Reading a Nanobody Against Ribonuclease H, One Mutation at a Time

The target is ribonuclease H from Porphyromonas gulae, perhaps one domain of the full protein. Enzymes of this family cut the RNA strand of RNA-DNA hybrids.

The site combines a strand, Ile105 to Trp109, with nearby helix residues including Ile75, Phe78, Thr79, Phe96 and His97. Glu81 lies in a loop at its edge. The strand offers backbone groups for hydrogen bonding, the helices offer mostly greasy surface, and Glu81 offers a negative charge.

Target sequence: MYIAFTDGSATTKGRKTGGAAYIILDKNKKVLYENSKGFVGTTNNRMEMLAIISAVAWIPKGNTIRVYTDSRYCIQMFTAETISKEAKNQDLIKLFHKVVRHKRIQFVWVKGHNGDKWNERADRLATTAHAKISRI

The binder is a nanobody, a single antibody domain. Its second binding loop, CDR2, supplies most of the starting contacts: the backbones of residues 57 and 59 hydrogen-bond with the target strand, as does that of Gly61 in the neighboring framework. Residues are numbered sequentially along each chain, not by an antibody scheme.

Starting binder sequence: QVQLVESGGGLVQVGGSLRLSCVVSGSVPNIKSRGWYRQAPGKRREMVADITRRGIIIYAGSVKGRFTISRDNAKKTSYLQMNNVKPEDTGVYYCRLVSELEYWGQGTQVTVSS

Modelled complex:
């Protein structure tokens, strides 16, 4: 079983910059991988979605990943049986369902900034990537 | 007629384990999800765990890997395995089934004693 901590952030003004990050752990909480990236023309919800998608895409088929997130939006959109044709972010919803094929996903809904060191590390990675793209 | 019947509740010591079961009586087409909720005295009913048709599982952060939801579709049953229970886990546990309608069980009491 794999464990992921994910985070995303974005500004609503200017170039609408943002950052997304994820950290992959094994069941013994050893870090297997981490990554982050900055973006322009994005939103907070898109960054949070992309962080989750990237974590799920990283694990091998036939495996389980437990994803810690404080995003009710992501959980609702990724778990809905049907998606309205007017729903936002349909491209990312479709991508999530492609990357989750032949995998098992568990979401753990956590309160934001709960003092957990892994949540804080994911936040710092996303914020750092966001800050870097904001300077360009 | 569709009825949800919970079982397995009772008294459990702190750090102990308990397994709740929820059997569906009757036929329900197109089940979208099955879940477990709880209500402590003086508090709102809250989600504990849910499993969707596609097998995506959602846990409340308060159970932090101590609880496991599972299902057996052939037996029309969902399960909540409760491990390392804490006093704050005390409450009435309700199973929930969502299709075109939402169905609830009558609830089963779980009491965690020190």
């Amino acid at each position: 079983m794999y464990i992921a901590f994910t985070d995303g952030s974005a500004t609503t003004k200017g170039r609408k910059t943002g950052g997304a990050a994820y950290i992959i752990l094994d069941k013994n909480k050893k870090v297997l991988y981490e990554n982050s990236k900055g973006f322009v023309g994005t939103t907070n919800n898109r960054m949070e979605m992309l962080a989750i998608i990237s974590a799920v895409a990283w694990i091998p088929k036939g495996n389980t990943i437990r994803v810690y997130t404080d995003s009710r939006y992501c959980i609702q959109m990724f778990t809905a049986e049907t998606i309205s044709k007017e729903a936002k972010n349909q491209d990312l919803i479709k991508l999530f369902h492609k990357v989750v094929r032949h995998k098992r996903i568990q979401f753990v809904w956590v309160k934001g900034h709960n003092g957990d060191k892994w949540n804080e590390r994911a936040d710092r990675l996303a914020t750092t990537a966001h800050a870097k793209i904001s300077r360009i | 007629q569709v009825q949800l019947v919970e079982s397995g509740g009772g008294l459990v010591q702190v750090g102990g384990s308990l397994r709740l079961s929820c059997v569906v009586s009757g036929s329900v087409p197109n089940i979208k999800s099955r879940g477990w909720y709880r209500q402590a005295p003086g508090k709102r009913r809250e989600m504990v765990a849910d499993i969707t048709r596609r097998g995506i599982i959602i846990y409340a952060g308060s159970v932090k890997g101590r609880f496991t939801i599972s299902r057996d579709n052939a037996k029309k049953t969902s399960y909540l395995q409760m491990n390392n229970v804490k006093p704050e886990d005390t409450g009435v546990y309700y199973c929930r089934l969502v299709s075109e309608l939402e169905y609830w069980g009558q609830g089963t009491q779980v009491t965690v004693s020190s």

Both the structures and the verdicts on binding here are computed; nothing has been measured. The starting design is the first current lead.

1. What happens when two CDR2 residues change together, isoleucine 56 to glutamine and isoleucine 58 to valine? In the starting design, Ile56 rests against the target's Ile105 and Phe107, while Ile58 touches Ile75, Thr79 and Phe107. The double mutant is predicted to bind far worse, so the starting design remains the current lead. The model no longer places the pair reliably on the target. One plausible reason is that glutamine puts a polar group where a greasy one sat.

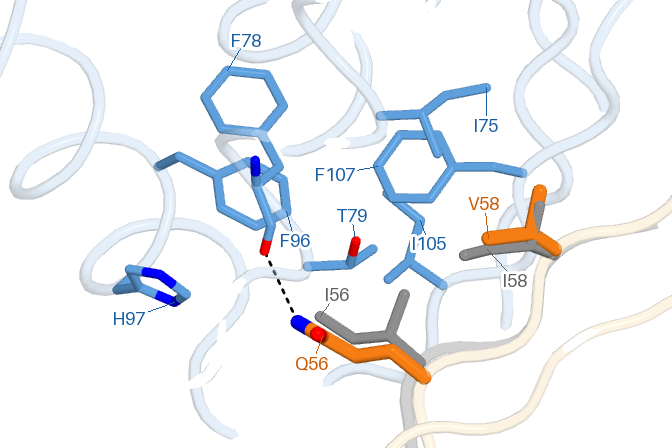
Isoleucine 56 to glutamine and isoleucine 58 to valine, with old side chains gray, new ones orange and target residues, including Ile75, Thr79, Ile105 and Phe107, blue. Each close-up shows one of several predicted models, with close polar atoms joined by dashes; a bond that most other predictions lack is treated as absent in the text.

2. Now take three mutations: proline 29 to arginine in CDR1, and isoleucine 57 to glutamine and tyrosine 59 to phenylalanine in CDR2. What might they do? Pro29 has no steady contact. Ile57 lies against the target's Gln106 and its backbone bonds with Ile105 and Phe107; Tyr59 bonds through its backbone with Phe107 and Trp109. The triple mutant is a better predicted binder and becomes the current lead. The backbone bonds persist, Gln57 adds a hydrogen bond to Gln106, and Phe59 now touches Gln106 too. Arg29 still makes no steady contact. Matching polar Gln106 with a polar side chain may help, though the three changes cannot be separated.

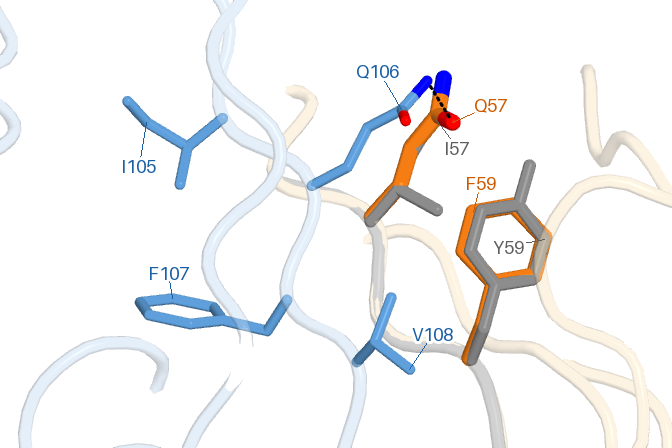
Tyrosine 59 to phenylalanine and isoleucine 57 to glutamine, near target residues Ile105, Gln106, Phe107 and Val108.

3. Can CDR2 exchange one positive charge for another? This step pairs threonine 52 to lysine with arginine 54 to serine. Thr52 touches the target's Thr79, and Arg54 both contacts His97 and hydrogen-bonds to it. The result is computed to be favorable, and the new design is carried forward as the current lead. Lys52 keeps the Thr79 contact, but Ser54 has no steady partner. Elsewhere, Ile56 gains Ile105 while the binder's Lys64 loses Tyr68. These contacts do not explain the gain.

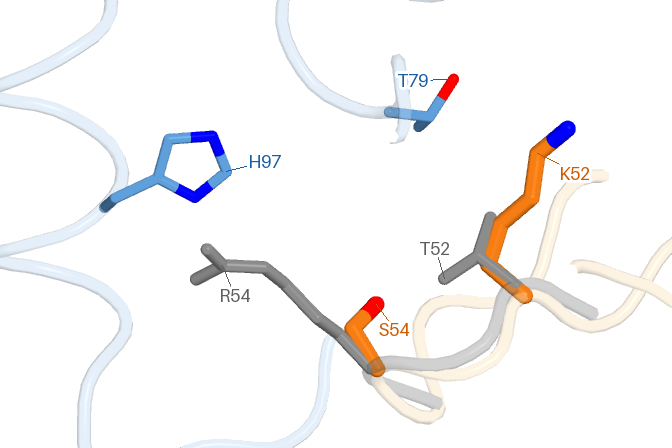
Threonine 52 to lysine and arginine 54 to serine, beside target residues Thr79 and His97.

4. How much does a side chain at position 56 matter? Here isoleucine 56 becomes glycine, alongside lysine 52 to valine. In the current lead, Ile56 covers the target's Phe96, Ile105 and Phe107, and Lys52 touches Thr79. The pair is predicted to bind far worse, and the current lead stays. Val52 still meets Thr79, but Gly56 has only a marginal contact with Ile105. Lost greasy surface at 56 is a likely cause.

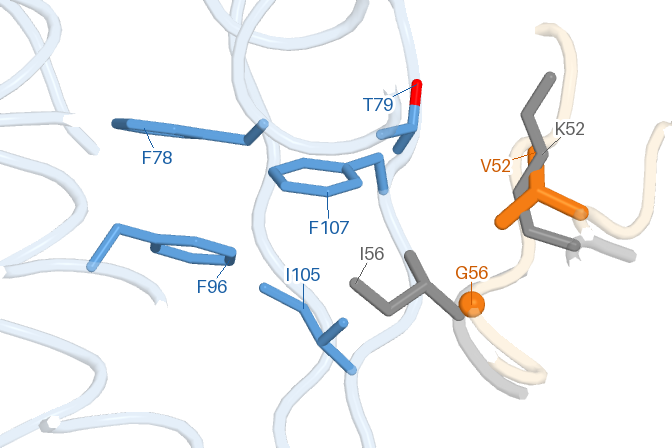
Isoleucine 56 to glycine and lysine 52 to valine, near target residues Thr79, Phe96, Ile105 and Phe107.

5. What if glycine 55 becomes leucine and phenylalanine 59 becomes threonine? Gly55 has only a slight contact with the target's Ile105; Phe59 lies against Gln106 and bonds through its backbone with Phe107 and Trp109. This is a much poorer predicted binder, so the current lead is kept. Thr59 retains the backbone bonds but not the Gln106 contact, and Leu55 finds no steady partner. Gln57 also loses its hydrogen bond to Gln106, though Ile56 gains Thr79. Threonine's smaller side chain may simply cover less.

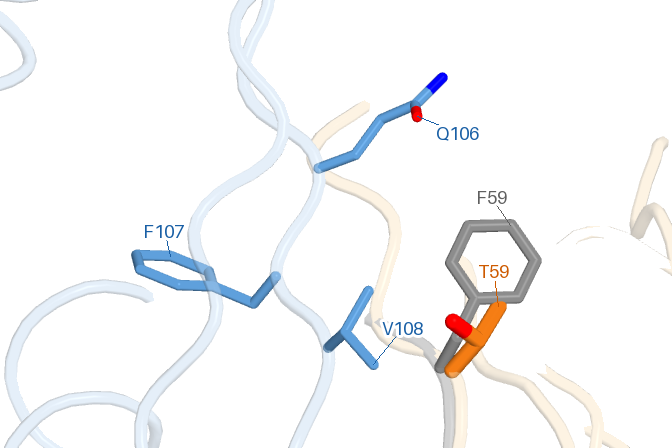
Phenylalanine 59 to threonine, near target residues Gln106, Phe107 and Val108.

6. Would tyrosines serve in two places at once, with arginine 53 to tyrosine and phenylalanine 59 to tyrosine? Arg53 forms a salt bridge with the target's Glu81, while Phe59 touches Gln106 and holds its two backbone bonds. The double mutant is predicted to bind worse, and the current lead stands. Tyr59 reproduces every listed contact of Phe59, but Tyr53 has no steady contact, even as Ile56 gains Thr79. Tyrosine lacks arginine's positive charge, which may account for some of the loss.

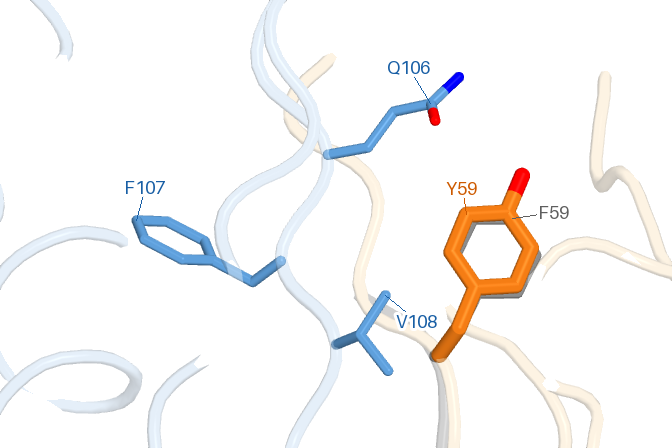
Phenylalanine 59 to tyrosine, near target residues Gln106, Phe107 and Val108.

7. Is valine 56 close enough to isoleucine, if phenylalanine 59 also becomes glycine? Ile56 covers the target's Phe96, Ile105 and Phe107; Phe59 contacts Gln106 and bonds by backbone with Phe107 and Trp109. Computation finds the pair strongly unfavorable, leaving the current lead in place. Val56 keeps only Phe107, and Gly59 keeps only the backbone bond there. Binder residues Lys32 and Gly61 lose Glu81 and Trp109 respectively, while Gly65 gains a backbone bond to Arg66. Both new residues are smaller, which probably leaves less surface covered.

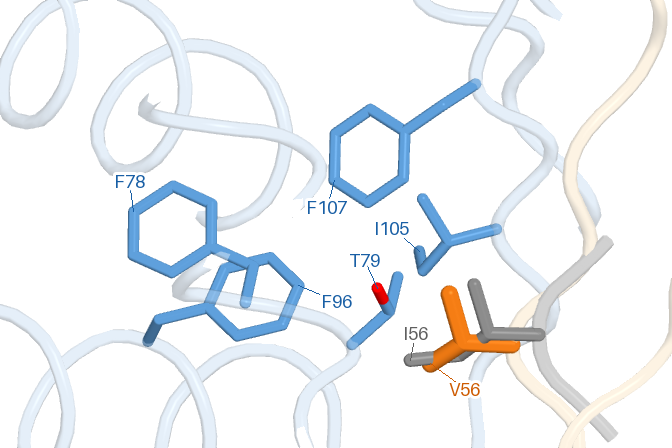
Isoleucine 56 to valine, near target residues Phe78, Thr79, Phe96, Ile105 and Phe107.

8. Does a larger aromatic group at position 58 bring more contact, and does that help? The mutations are isoleucine 58 to phenylalanine and glycine 55 to glutamate. Ile58 touches the target's Ile75 and Thr79; Gly55 barely reaches Ile105. The new design is predicted to bind far worse, and the current lead is unchanged. Yet Phe58 keeps both contacts and adds Phe107, while Glu55 still only grazes Ile105. The contacts offer no explanation.

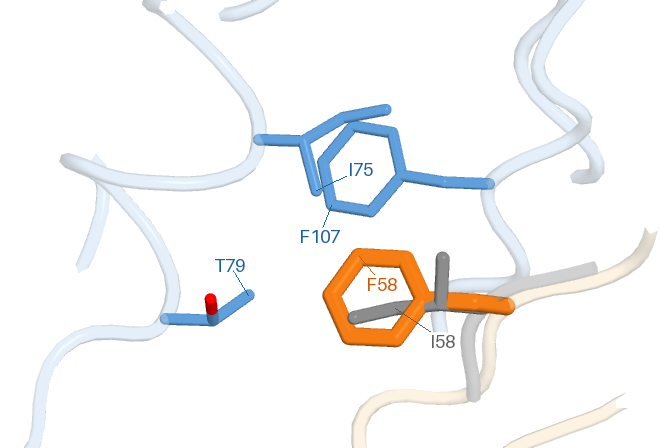
Isoleucine 58 to phenylalanine, near target residues Ile75, Thr79 and Phe107.

9. What follows from lysine 52 to threonine, glutamine 57 to isoleucine and phenylalanine 59 to tyrosine together? Lys52 touches the target's Thr79. Gln57 contacts and hydrogen-bonds to Gln106, with backbone bonds to Ile105 and Phe107, and Phe59 also touches Gln106 while bonding by backbone with Phe107 and Trp109. This triple mutant is a poorer predicted binder, so the current lead remains. Thr52 keeps its contact and all the backbone bonds survive, but Ile57 loses the side-chain hydrogen bond and Tyr59 touches Val108 instead of Gln106. Isoleucine's nonpolar side chain cannot replace that lost bond.

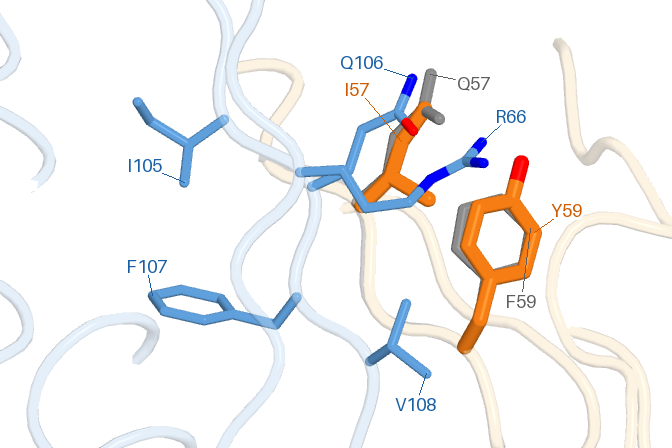
Phenylalanine 59 to tyrosine and glutamine 57 to isoleucine, near target residues Ile105, Gln106, Phe107 and Val108.

10. Can asparagine stand in for isoleucine 56, with lysine 32 changed to arginine in CDR1? Lys32 lies against the target's Glu81, and Ile56 against Phe96, Ile105 and Phe107. The answer is computed to be highly unfavorable; the current lead holds. Arg32 keeps Glu81, whereas Asn56 retains only Ile105. A polar side chain on a greasy patch is a reasonable suspect.

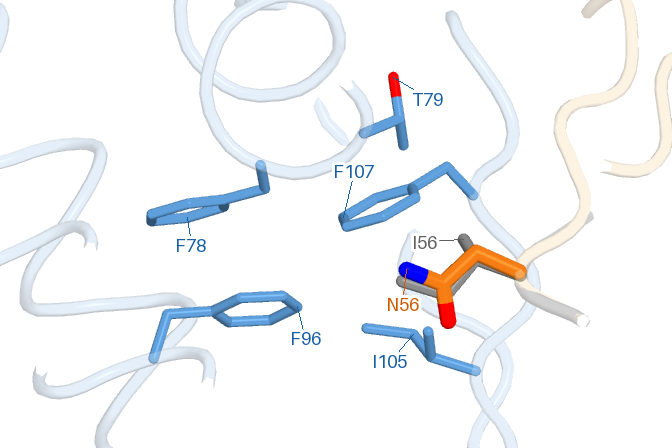
Isoleucine 56 to asparagine, near target residues Phe96, Ile105 and Phe107.

11. What if lysine 32 to arginine comes instead with isoleucine 58 to histidine and phenylalanine 59 to tyrosine? Lys32 contacts the target's Glu81, Ile58 contacts Ile75 and Thr79, and Phe59 contacts Gln106 while its backbone bonds with Phe107 and Trp109. The combination is predicted to bind far worse, and the current lead continues. Arg32 still meets Glu81. His58 exchanges Thr79 for Phe107, and Tyr59 loses the backbone bond to Trp109. Histidine's greater polarity may suit this spot poorly.

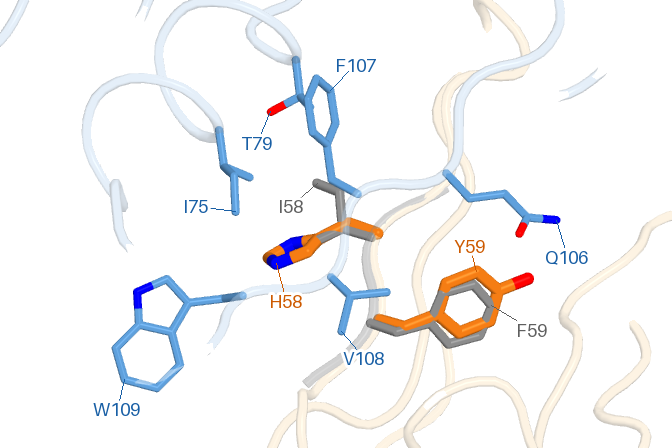
Phenylalanine 59 to tyrosine and isoleucine 58 to histidine, near target residues Ile75, Thr79, Gln106, Phe107 and Trp109.

12. Could two bulkier or longer side chains fill the greasy area, with isoleucine 56 to tyrosine and isoleucine 58 to methionine? The old pair covers the target's Phe96, Ile105 and Phe107 from position 56, and Ile75 and Thr79 from position 58. It is a far poorer predicted binder, and the current lead survives. The model yields no trustworthy placement, so there are no new contacts to interpret, and the cause stays open.

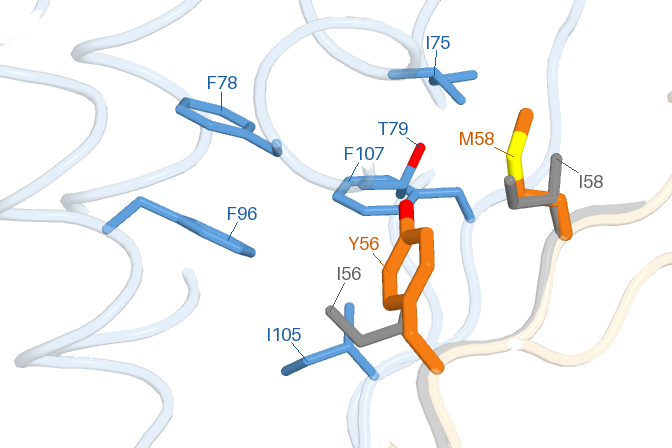
Isoleucine 56 to tyrosine and isoleucine 58 to methionine, laid onto the earlier design's pose near target residues Ile75, Thr79, Phe96, Ile105 and Phe107.

13. And methionine at position 56 itself, together with glycine 55 to aspartate? Ile56 covers the target's Phe96, Ile105 and Phe107, while Gly55 barely meets Ile105. The pair is predicted to bind better, and this design becomes the current lead. Met56 keeps Phe96 and Ile105 and exchanges Phe107 for Thr79; Asp55 still only skims Ile105. Methionine's long, greasy side chain may suit this surface, but Asp55 could contribute as well.

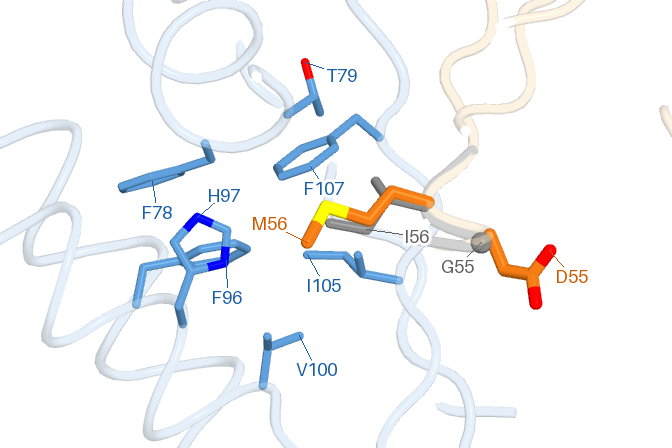
Isoleucine 56 to methionine and glycine 55 to aspartate, near target residues Thr79, Phe96, Ile105 and Phe107.

14. Do extra polar contacts pay off when phenylalanine 59 becomes aspartate and isoleucine 58 becomes valine? Phe59 touches the target's Gln106 and bonds by backbone with Phe107 and Trp109; Ile58 touches Ile75 and Thr79. The outcome is computed to be very unfavorable, so the current lead stays. Asp59 gains a hydrogen bond to Gln106 and a Val108 contact, Val58 adds Phe107, and Asp55 forms a salt bridge with Arg104. Binder residues Gly65 and Phe67 also gain backbone bonds, to Arg66 and Gln106. Against this, residues 59 and 61 lose their backbone bonds to Trp109, and Gln57 loses its hydrogen bond to Gln106. Replacing an aromatic group with a negative charge may cost more than the new contacts return.

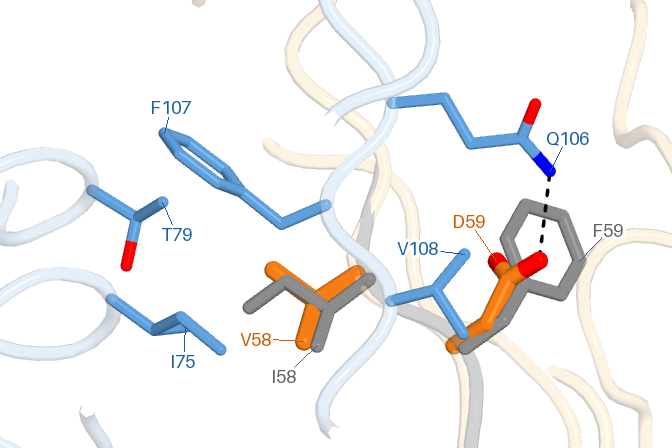
Phenylalanine 59 to aspartate and isoleucine 58 to valine, near target residues Ile75, Thr79, Gln106, Phe107 and Val108.

15. Is a charged side chain acceptable at position 57, in glutamine 57 to arginine with isoleucine 58 to leucine? Gln57 contacts and hydrogen-bonds to the target's Gln106, with backbone bonds to Ile105 and Phe107; Ile58 contacts Ile75 and Thr79. The double mutant is predicted to bind far worse, and the current lead is retained. Arg57 keeps the backbone bonds and Gln106 contact but not the side-chain bond. Leu58 trades Thr79 for Phe107. The lost hydrogen bond may contribute.

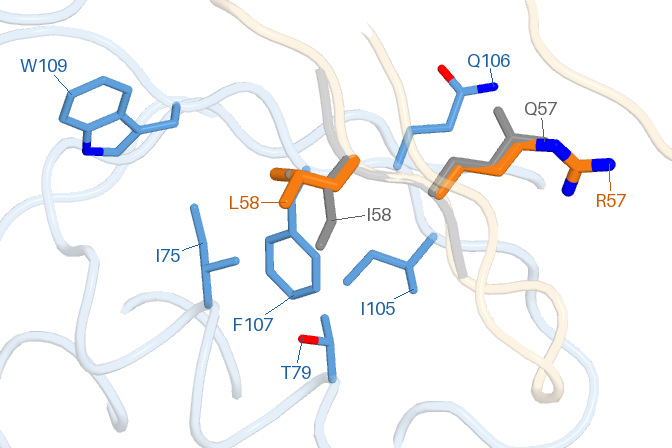
Glutamine 57 to arginine and isoleucine 58 to leucine, near target residues Ile75, Thr79, Ile105, Gln106 and Phe107.

16. What becomes of two polar partnerships under arginine 53 to histidine and glutamine 57 to tyrosine? Arg53 contacts the target's Glu81 and forms a salt bridge with it; Gln57 contacts and hydrogen-bonds to Gln106, besides its backbone bonds with Ile105 and Phe107. This is a much poorer predicted binder, and the current lead persists. His53 and Tyr57 still touch the same residues, and the backbone bonds remain, but the salt bridge and side-chain hydrogen bond are gone. Losing both polar links is a likely factor.

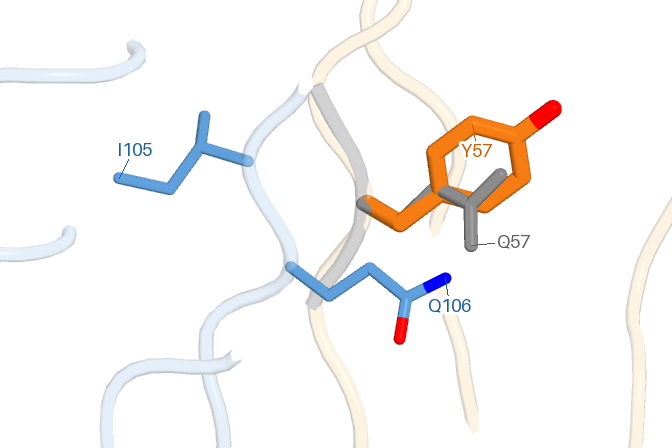
Glutamine 57 to tyrosine, near target residues Ile105 and Gln106.

17. Does methionine 56 to isoleucine do any harm, when phenylalanine 59 also becomes methionine? Met56 touches the target's Thr79, Phe96 and Ile105; Phe59 touches Gln106 and bonds by backbone with Phe107 and Trp109. The pair is computed to be far less favorable, and the current lead is not replaced. Ile56 meets Phe96 and Phe107 but loses Thr79 and Ile105. Met59 keeps all the listed contacts, yet it is not aromatic, which may matter.

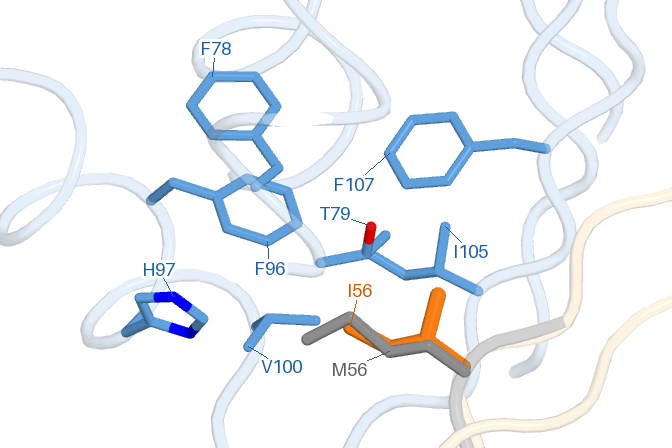
Methionine 56 to isoleucine, near target residues Thr79, Phe96, Ile105 and Phe107.

18. Finally, can uncharged glutamine replace arginine 53 while leucine replaces phenylalanine 59? Arg53 contacts the target's Glu81 and forms a salt bridge with it; Phe59 touches Gln106 and holds backbone bonds with Phe107 and Trp109. The double mutant is predicted to bind worse, so the current lead stays. Gln53 has no steady contact, while Leu59 keeps the backbone bonds but trades Gln106 for Val108. Without a positive charge, glutamine cannot restore the salt bridge.

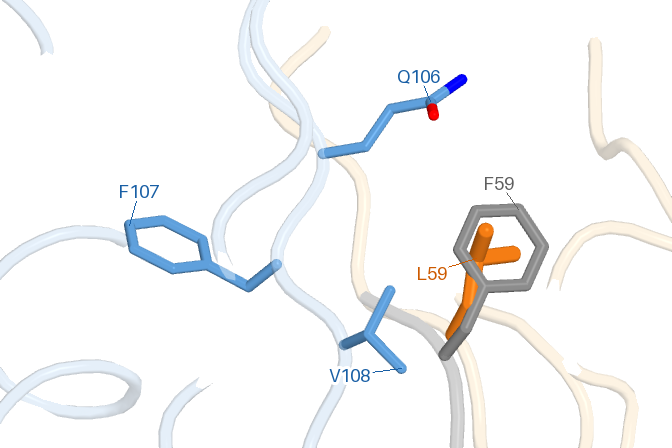
Phenylalanine 59 to leucine, near target residues Gln106, Phe107 and Val108.

The best design overall is the one from step 13, predicted to bind far better than the starting design. It carries arginine 29, lysine 52, serine 54, aspartate 55, methionine 56, glutamine 57 and phenylalanine 59.

Final binder sequence: QVQLVESGGGLVQVGGSLRLSCVVSGSVRNIKSRGWYRQAPGKRREMVADIKRSDMQIFAGSVKGRFTISRDNAKKTSYLQMNNVKPEDTGVYYCRLVSELEYWGQGTQVTVSS

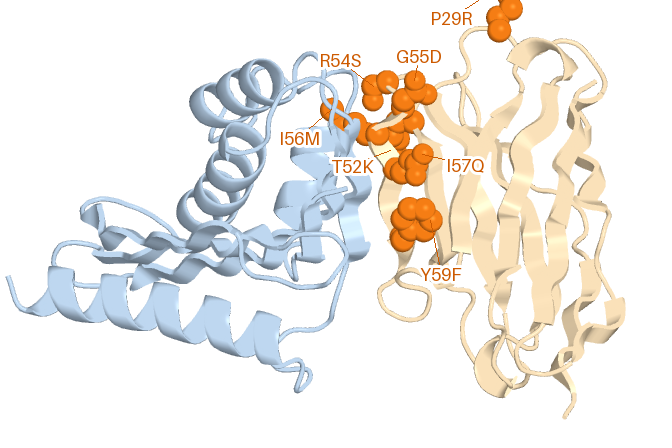
The whole final complex, with the target pale blue, the binder pale orange and the side chains that differ from the start shown as orange spheres.

What, then, does this target want from a binder? The predictions favor a CDR2 whose backbone bonds with the strand at Ile105, Phe107 and Trp109, with Gly61 helping at Trp109. Those bonds are not enough alone, since several poorer designs keep them.

Position 56 favors a long, greasy side chain, with methionine the best found, against Thr79, Phe96 and Ile105. Polar glutamine and asparagine, tiny glycine, shorter valine and bulky tyrosine all appear in poorer designs. Position 58 favors isoleucine against Ile75 and Thr79; valine, leucine, methionine, phenylalanine and histidine all accompany large losses, even when contacts increase.

Position 57 favors glutamine, whose side chain bonds to Gln106. Position 59 favors phenylalanine: tyrosine, threonine, glycine, aspartate, methionine and leucine all come with losses. Position 53 favors a positive charge facing Glu81, where arginine outdoes tyrosine, histidine and glutamine. Lysine is preferred at 52, though its contact with Thr79 does not show why. In the framework, Lys64 touches Tyr68 and forms a salt bridge with Asp116, a pairing worth preserving but untested here.

Avoid polar or very small groups at 56, a negative charge at 59, and the loss of positive charge at 53. Hold these lessons with some caution: every step changes at least two residues, so no single mutation is ever isolated.